Target, the major sperm protein of Meloidogyne: MAATPVTVNPPSIEVPAAAGNCSLELTNSAAEVACFFKPSKSSPLLNPLLQVRYCFKVKSTDNAHYRVKPVFGFVEAGGAGQLEVTRLAGPPSNDDRLEILFLPVDADTPDPKAPFSAGTSPAFVLDVPLIAQ

Starting binder, a nanobody (VHH): AVQLQASGGGFVQPGGSLRLSCAASGFTSSNYTMGWFRQAPGKEREFVSFIIIIYGSAQYEDSVKGRFTISRDNSKNTVYLQMNSLRAEDTATYYCAATQYFVPRSADYDYWGQGTQVTVSS

In silico complex, binder last:
Amino acid sequence: MAATPVTVNPPSIEVPAAAGNCSLELTNSAAEVACFFKPSKSSPLLNPLLQVRYCFKVKSTDNAHYRVKPVFGFVEAGGAGQLEVTRLAGPPSNDDRLEILFLPVDADTPDPKAPFSAGTSPAFVLDVPLIAQ
Amino acid sequence: AVQLQASGGGFVQPGGSLRLSCAASGFTSSNYTMGWFRQAPGKEREFVSFIIIIYGSAQYEDSVKGRFTISRDNSKNTVYLQMNSLRAEDTATYYCAATQYFVPRSADYDYWGQGTQVTVSS
Repeated sequence: MAATPVTVNPPSIEVPAAAGNCSLELTNSAAEVACFFKPSKSSPLLNPLLQVRYCFKVKSTDNAHYRVKPVFGFVEAGGAGQLEVTRLAGPPSNDDRLEILFLPVDADTPDPKAPFSAGTSPAFVLDVPLIAQ
Repeated sequence: AVQLQASGGGFVQPGGSLRLSCAASGFTSSNYTMGWFRQAPGKEREFVSFIIIIYGSAQYEDSVKGRFTISRDNSKNTVYLQMNSLRAEDTATYYCAATQYFVPRSADYDYWGQGTQVTVSS
């Protein structure tokens, strides 16, 4: 199972090197997670799809020229989230990326930052190329 | 019934290594998190590490970061704690535990294994 449970749109960010903004949408498909294995042999029809809420953290390979809002957030099961990416003036670049780290969280988890601050390793990471021309 | 069986404890000199195992049975899915706790005589039980079984995501108590590694083998329903660079203060009874929460607090664990003794002494 190669696809991640959360997808991004657009798949890459293109902005003027001088300045610019881009919105990024995170979509949580609510599909069963790819690494899940059901050891039960009772029946496949008795195995409901896992509806997973995620928290996320956004990192940039170039914090000098990019700002992201929000840096931490949730994507609810079957829901979508929005990120605003702001390019600050600088030289053209085509080898930077956002790294968006994801963790599954329980429905009653109140703070999207806490699991990352506690040092929990991410479940998966999405890379979004950053192209400034 | 859910059962957890911890093993792999022993006597080791400071700087040595041990690998603990926790075999799980009775779970009907991989929707759980397994953790390790430890308790030295006269002290409160303390968190060591957990791993989210589906994802392999792990968290560590600060004093063991870089020395201990939690891992899983889902084909064997077993979680491991590799303990390197052991110190006298790591001496304790080690317990594995399980919960249905993804990112649990220590009070969230519902299932507990029998302890396995780790003794670090010269």

The site combines a largely nonpolar patch (target F36, V52, Y54, P104 and A123) with loop segments around target D106 and A118 to S121. The nanobody's CDR1 lies against F36, CDR2 spans the patch and follows the S121 segment, and CDR3 reaches D106. Numbering is sequential along each chain and follows no antibody scheme. All structures and effects on binding are computed by a model, and none has been measured. The starting design serves as the current lead at the outset.

## Trial 1: S57L

S57L in CDR2 makes predicted binding much weaker. Binder S57 hydrogen-bonds to the backbone of target S121 and A123, whereas the leucine variant cannot be placed reliably on the target. Leucine has no hydroxyl and is probably too bulky to sit so near that backbone.

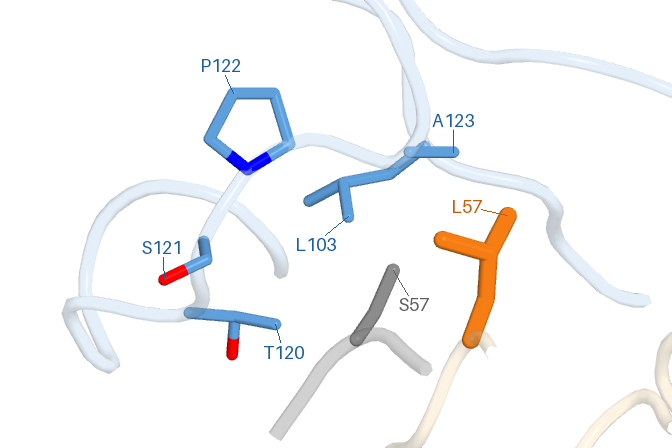
S57L near target T120, S121 and A123, with the old side chain in gray, the new one in orange and target residues in blue. Dashes in these pictures mark polar contacts in a single prediction; the text follows the consensus of the predictions, so the two can differ.

## Trial 2: S57N

With S57N, the design scores far below the current lead. Its binding geometry becomes uncertain even though asparagine can form hydrogen bonds. This suggests that the bonds to target S121 and A123 depend on serine's short reach as well as its polarity.

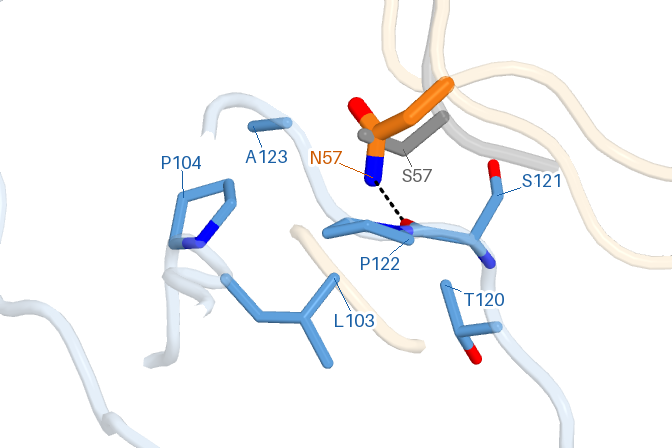
S57N beside target L103, S121 and A123.

## Trial 3: Q59H+Q100N

Predicted affinity decreases sharply with Q59H+Q100N. Q59 in CDR2 rests against target A118 and hydrogen-bonds to T120, while Q100 in CDR3 only grazes target D106. The variant yields no dependable complex. Disruption at T120 is a plausible cause, but the two mutations cannot be separated.

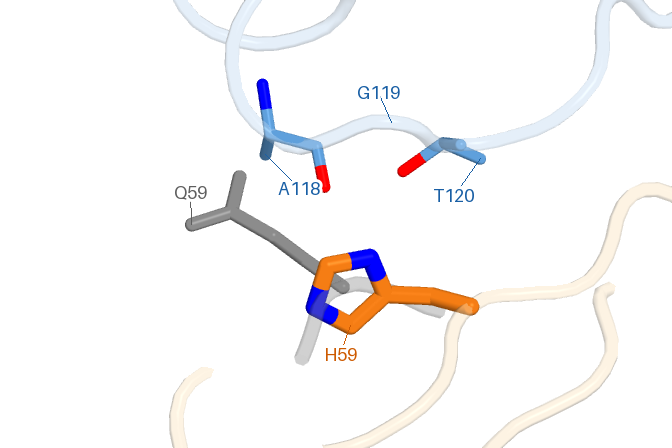
Q59H with target A118, G119 and T120.

## Trial 4: S57Q

S57Q is much less likely to bind, by the model. A long amide replaces the hydroxyl that bonds to the target backbone, and no clear binding mode emerges. Leucine, asparagine and glutamine are all larger than serine, which points to a size limit here.

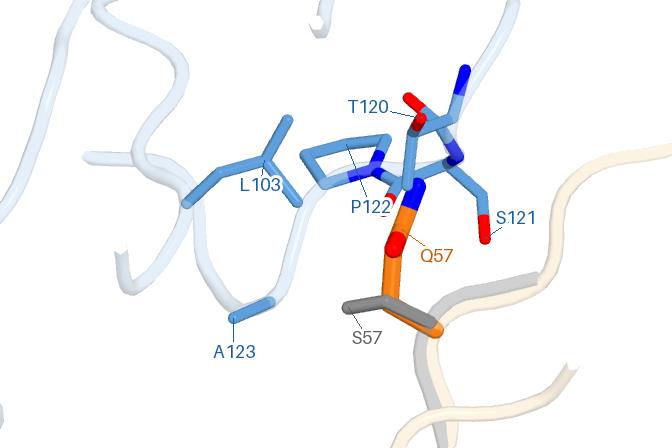
S57Q superimposed on the earlier design's pose, near target S121, P122 and A123.

## Trial 5: Y55F+Q59Y

The CDR2 pair Y55F+Q59Y scores below the current lead. Binder Y55 nestles against target Y54, P104 and A123 and hydrogen-bonds to that tyrosine. Phenylalanine keeps the ring but cannot make the bond, and a ring at position 59 may fit poorly beside target T120. The variant's placement is uncertain, and either mutation could be responsible.

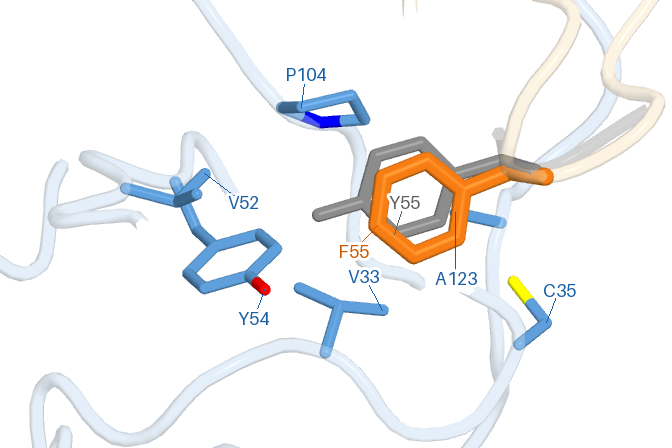
Y55F overlaid on the earlier design's pose, with target Y54, P104 and A123.

## Trial 6: F50L

Predicted binding is far weaker with F50L. The ring of F50, at the start of CDR2, lies against target T120, and without it the model finds no convincing arrangement. Leucine is also hydrophobic, so the ring's size or flat shape probably matters.

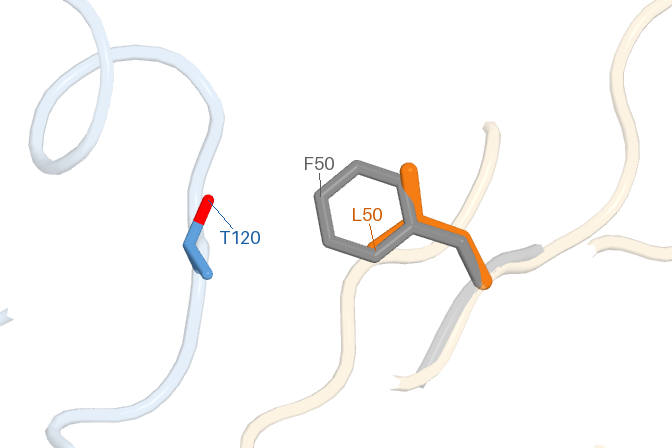
F50L placed on the earlier design's pose, next to target T120.

## Trial 7: F102L

F102L in CDR3 causes a large decrease in predicted affinity. Binder F102 covers target V52, P104, V105 and D106, and its backbone hydrogen-bonds to D106. The variant has no well-defined position. Leucine could in principle keep the backbone bond, so reduced coverage of this surface is the likelier explanation.

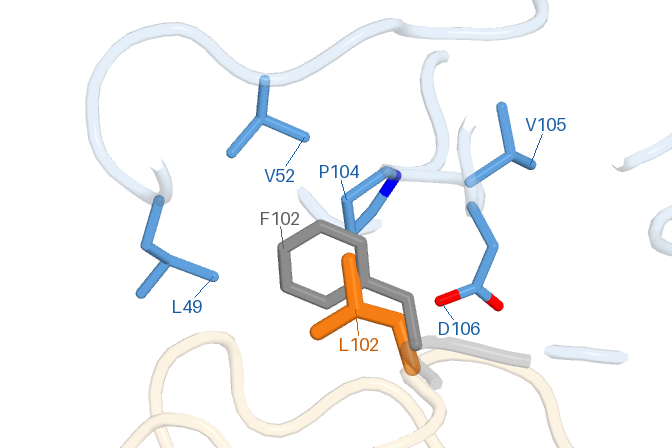
F102L among target V52, P104, V105 and D106.

## Trial 8: Y55D

Y55D scores far below the current lead. It removes the ring that contacts target Y54, P104 and A123, and the modelled complex becomes unreliable. Aspartate is probably too short for this space, and burying its charge among mostly nonpolar neighbours would be costly.

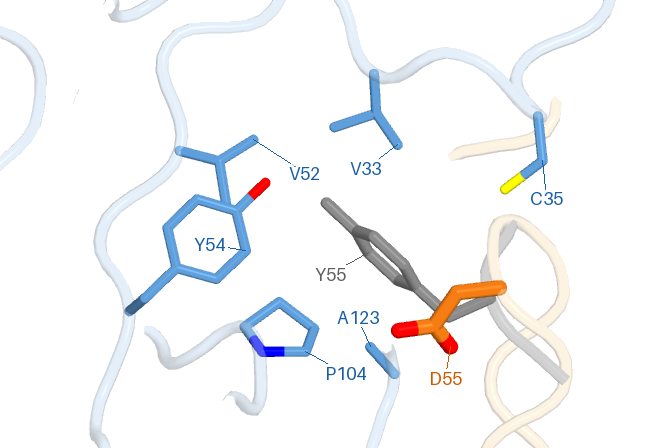
Y55D superimposed on the earlier design's pose, near target V52, Y54 and P104.

## Trial 9: S30R+Y55H

By the model, S30R+Y55H is much less likely to bind. S30 in CDR1 makes only marginal contact with target F37, while binder Y55 is closely engaged with target Y54. Histidine may fall short of tyrosine's reach, but the variant gives no trustworthy contacts, and the bulky arginine could also contribute.

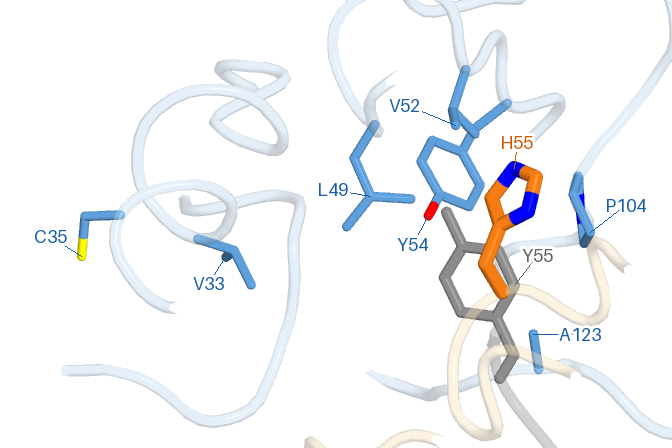
Y55H with target Y54, P104 and A123.

## Trial 10: T28I

Predicted binding is stronger with T28I in CDR1, and this variant becomes the current lead. Threonine brushes target S40, whereas isoleucine lightly contacts C35 and F37. The nanobody shifts, bringing binder F27 against target F37, binder Y32 against target V33, and binder M34 against target F36. Because I28 itself touches so little, the benefit probably comes from CDR1 settling onto this hydrophobic stretch.

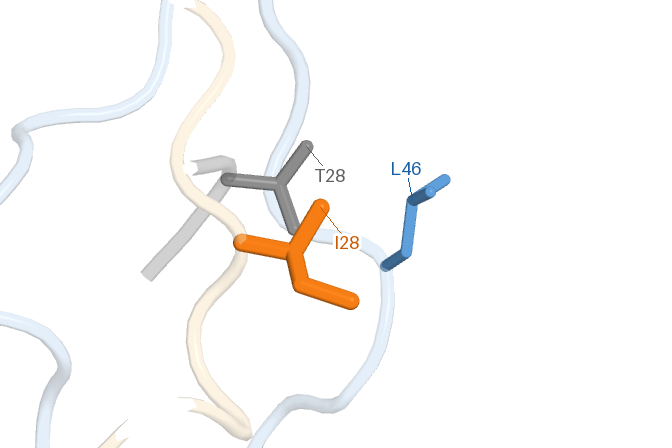
T28I near target L46.

## Trial 11: G56T

Adding G56T to the T28I design greatly decreases predicted affinity. G56 in CDR2 only skims target S121, so its contacts do not explain why the variant lacks a reliable placement. Glycine may permit a backbone turn that positions binder Y55 and S57, which a branched threonine would resist.

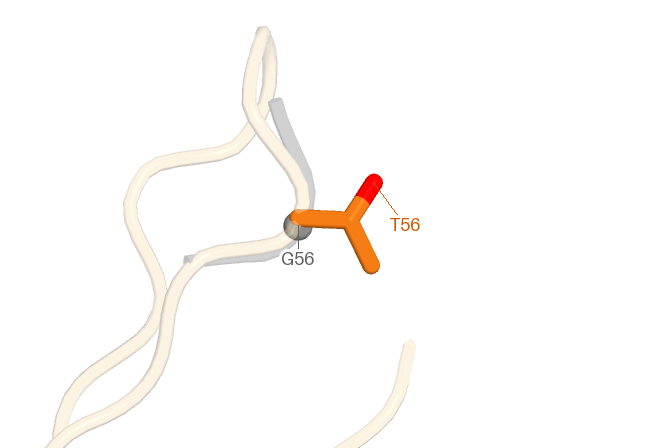
G56T overlaid on the earlier design's pose, with no target residue near enough to be drawn.

## Trial 12: S29K+F102V

S29K+F102V makes predicted binding much weaker. In the current lead, S29 in CDR1 sits against target C35 and L45, and F102 covers target V52 and P104 to D106. The variant's interface is unresolved. Valine may be too small, as leucine appears to be, but a lysine beside nonpolar residues could also be harmful.

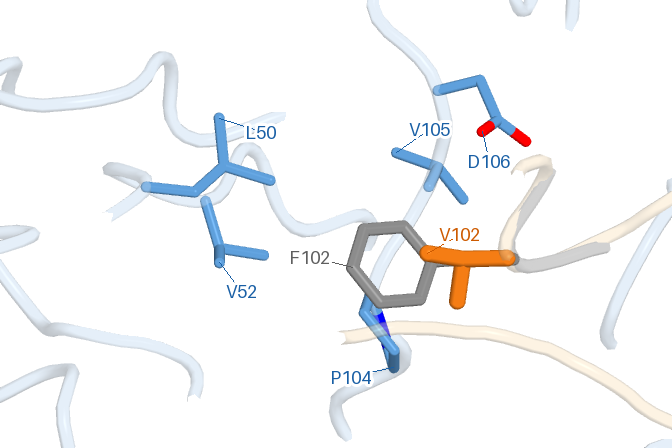
F102V placed on the earlier design's pose, with target V52, P104 and D106.

## Trial 13: I53A+Q59M

The CDR2 combination I53A+Q59M scores far below the current lead. Alanine trims a side chain that leans on target F36, and methionine lacks the amide with which Q59 bonds to target T120. No credible complex results, and either loss could account for that.

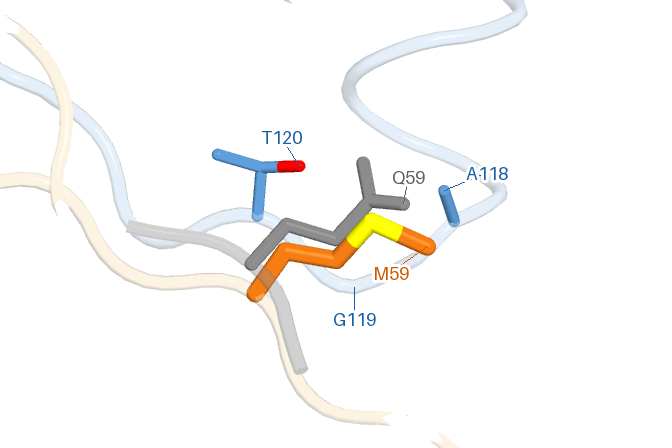
Q59M beside target A118, G119 and T120.

## Trial 14: A58E

Predicted affinity increases with A58E in CDR2, which joins T28I in the current lead. Alanine and glutamate make the same hydrogen bonds to target S121 through their backbone. Elsewhere, binder I28 replaces F27 against target F37, and framework N77 loses contact with target F36. These contacts do not clearly explain the gain.

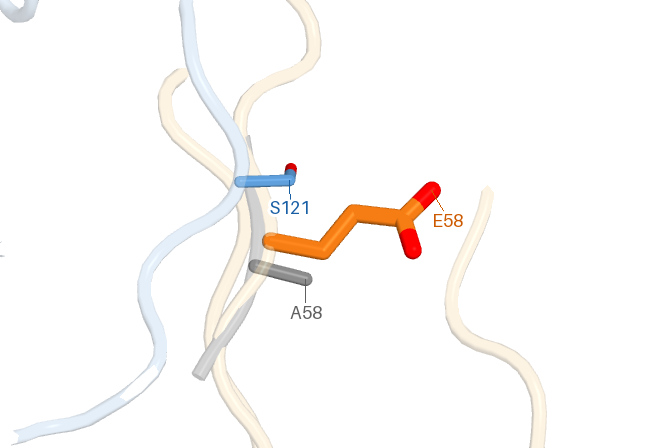
A58E next to target S121.

## Trial 15: E58Q

E58Q scores about level with the current lead, so E58 stays. The backbone bonds to target S121 persist, and binder I54 gains contact with target C35. A negative charge at position 58 therefore appears unnecessary.

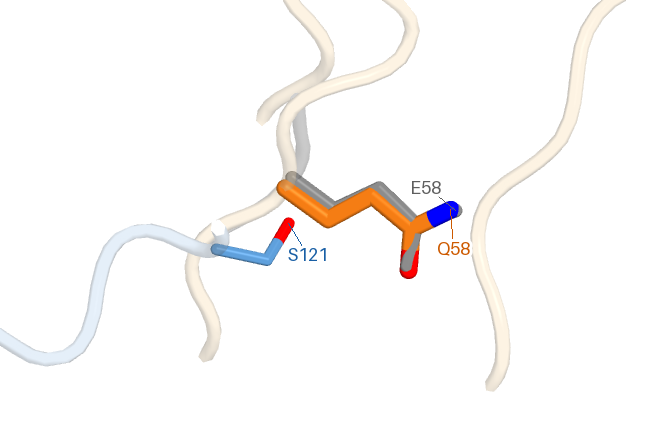
E58Q alongside target S121.

## Trial 16: F27S+E58D

Predicted binding is essentially unchanged with F27S+E58D, and neither mutation is kept. Binder F27 only grazes target S43, and serine makes no consistent contact. D58 retains the backbone bonds to target S121 and adds another through its side chain. Both mutations may be neutral, or their effects may cancel.

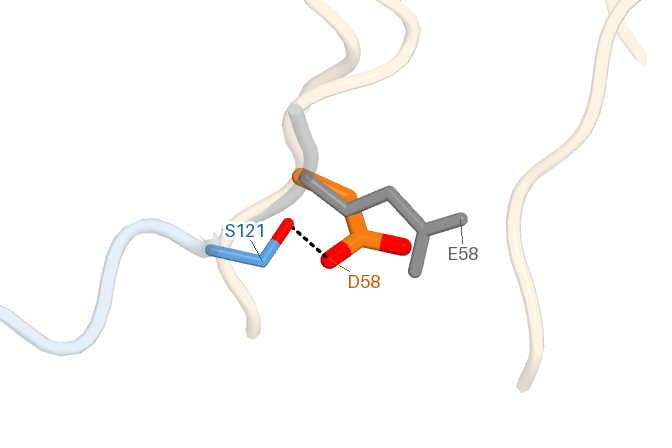
E58D with target S121.

## Trial 17: I54Y+Y101K

I54Y+Y101K is more likely to bind, by the model, and both mutations are carried forward. In CDR2, I54 contacts target A34 and F36, and the larger tyrosine extends to V33 as well. In CDR3, lysine preserves Y101's contact with target D106 and adds a salt bridge to D108.

Binder F27, Q59 and V103 gain packing against target F37, T120 and V105, respectively, while binder I28, Y32 and F102 lose it against target F37, L50 and D106. Broader nonpolar coverage and charge pairing are both plausible contributors, but neither mutation is tested alone.

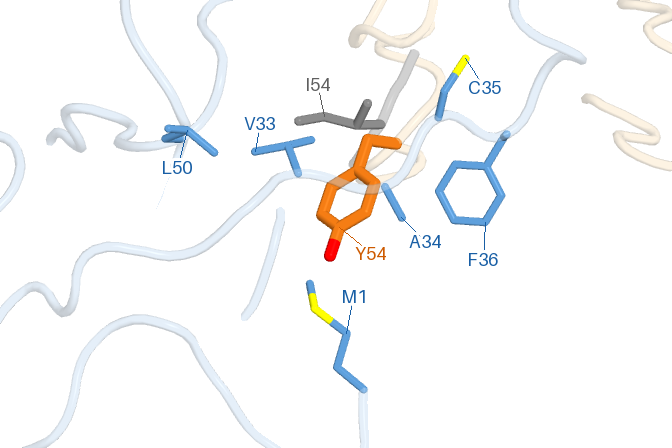
I54Y near target V33, A34 and F36.

## The best design and what the target favors

The best design overall is T28I+I54Y+A58E+Y101K. It scores far above the starting design, and its interface is modelled with confidence.

Its sequence: AVQLQASGGGFVQPGGSLRLSCAASGFISSNYTMGWFRQAPGKEREFVSFIIIYYGSEQYEDSVKGRFTISRDNSKNTVYLQMNSLRAEDTATYYCAATQKFVPRSADYDYWGQGTQVTVSS

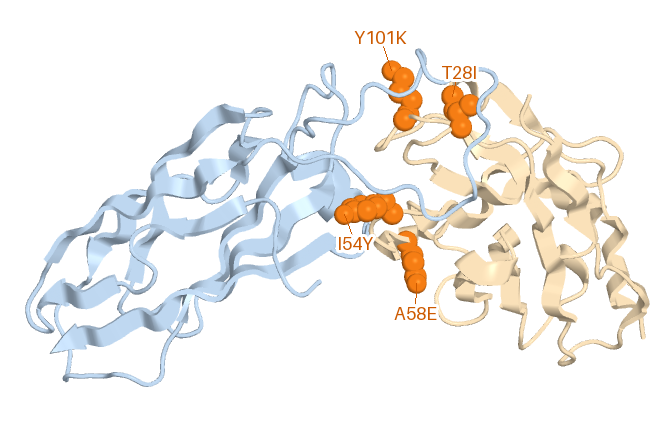
The whole complex, with the target in pale blue, the binder in pale orange and the side chains changed by T28I+I54Y+A58E+Y101K as orange spheres.

The predictions favor an interface carried by CDR2 and CDR3, with aromatic side chains at binder F50 against target T120, Y55 against target Y54, P104 and A123, and F102 against target P104 and V105. Binder position 57 suits a small hydroxyl that reaches the target backbone, and position 56 favors glycine over threonine. The amide of binder Q59 appears useful at target T120, although it is only ever changed alongside another residue. Position 58 bonds mainly through its backbone, with glutamate scoring above alanine and about level with glutamine.

Around this core, the predictions favor hydrophobic side chains facing target V33 to F37, including isoleucine at binder position 28. They also favor the pairing of tyrosine at binder position 54 with lysine at 101, the latter near acidic target D106 and D108. They argue against enlarging binder positions 56 or 57, replacing F50 or F102 with smaller aliphatic residues, and putting a short acidic side chain in place of Y55.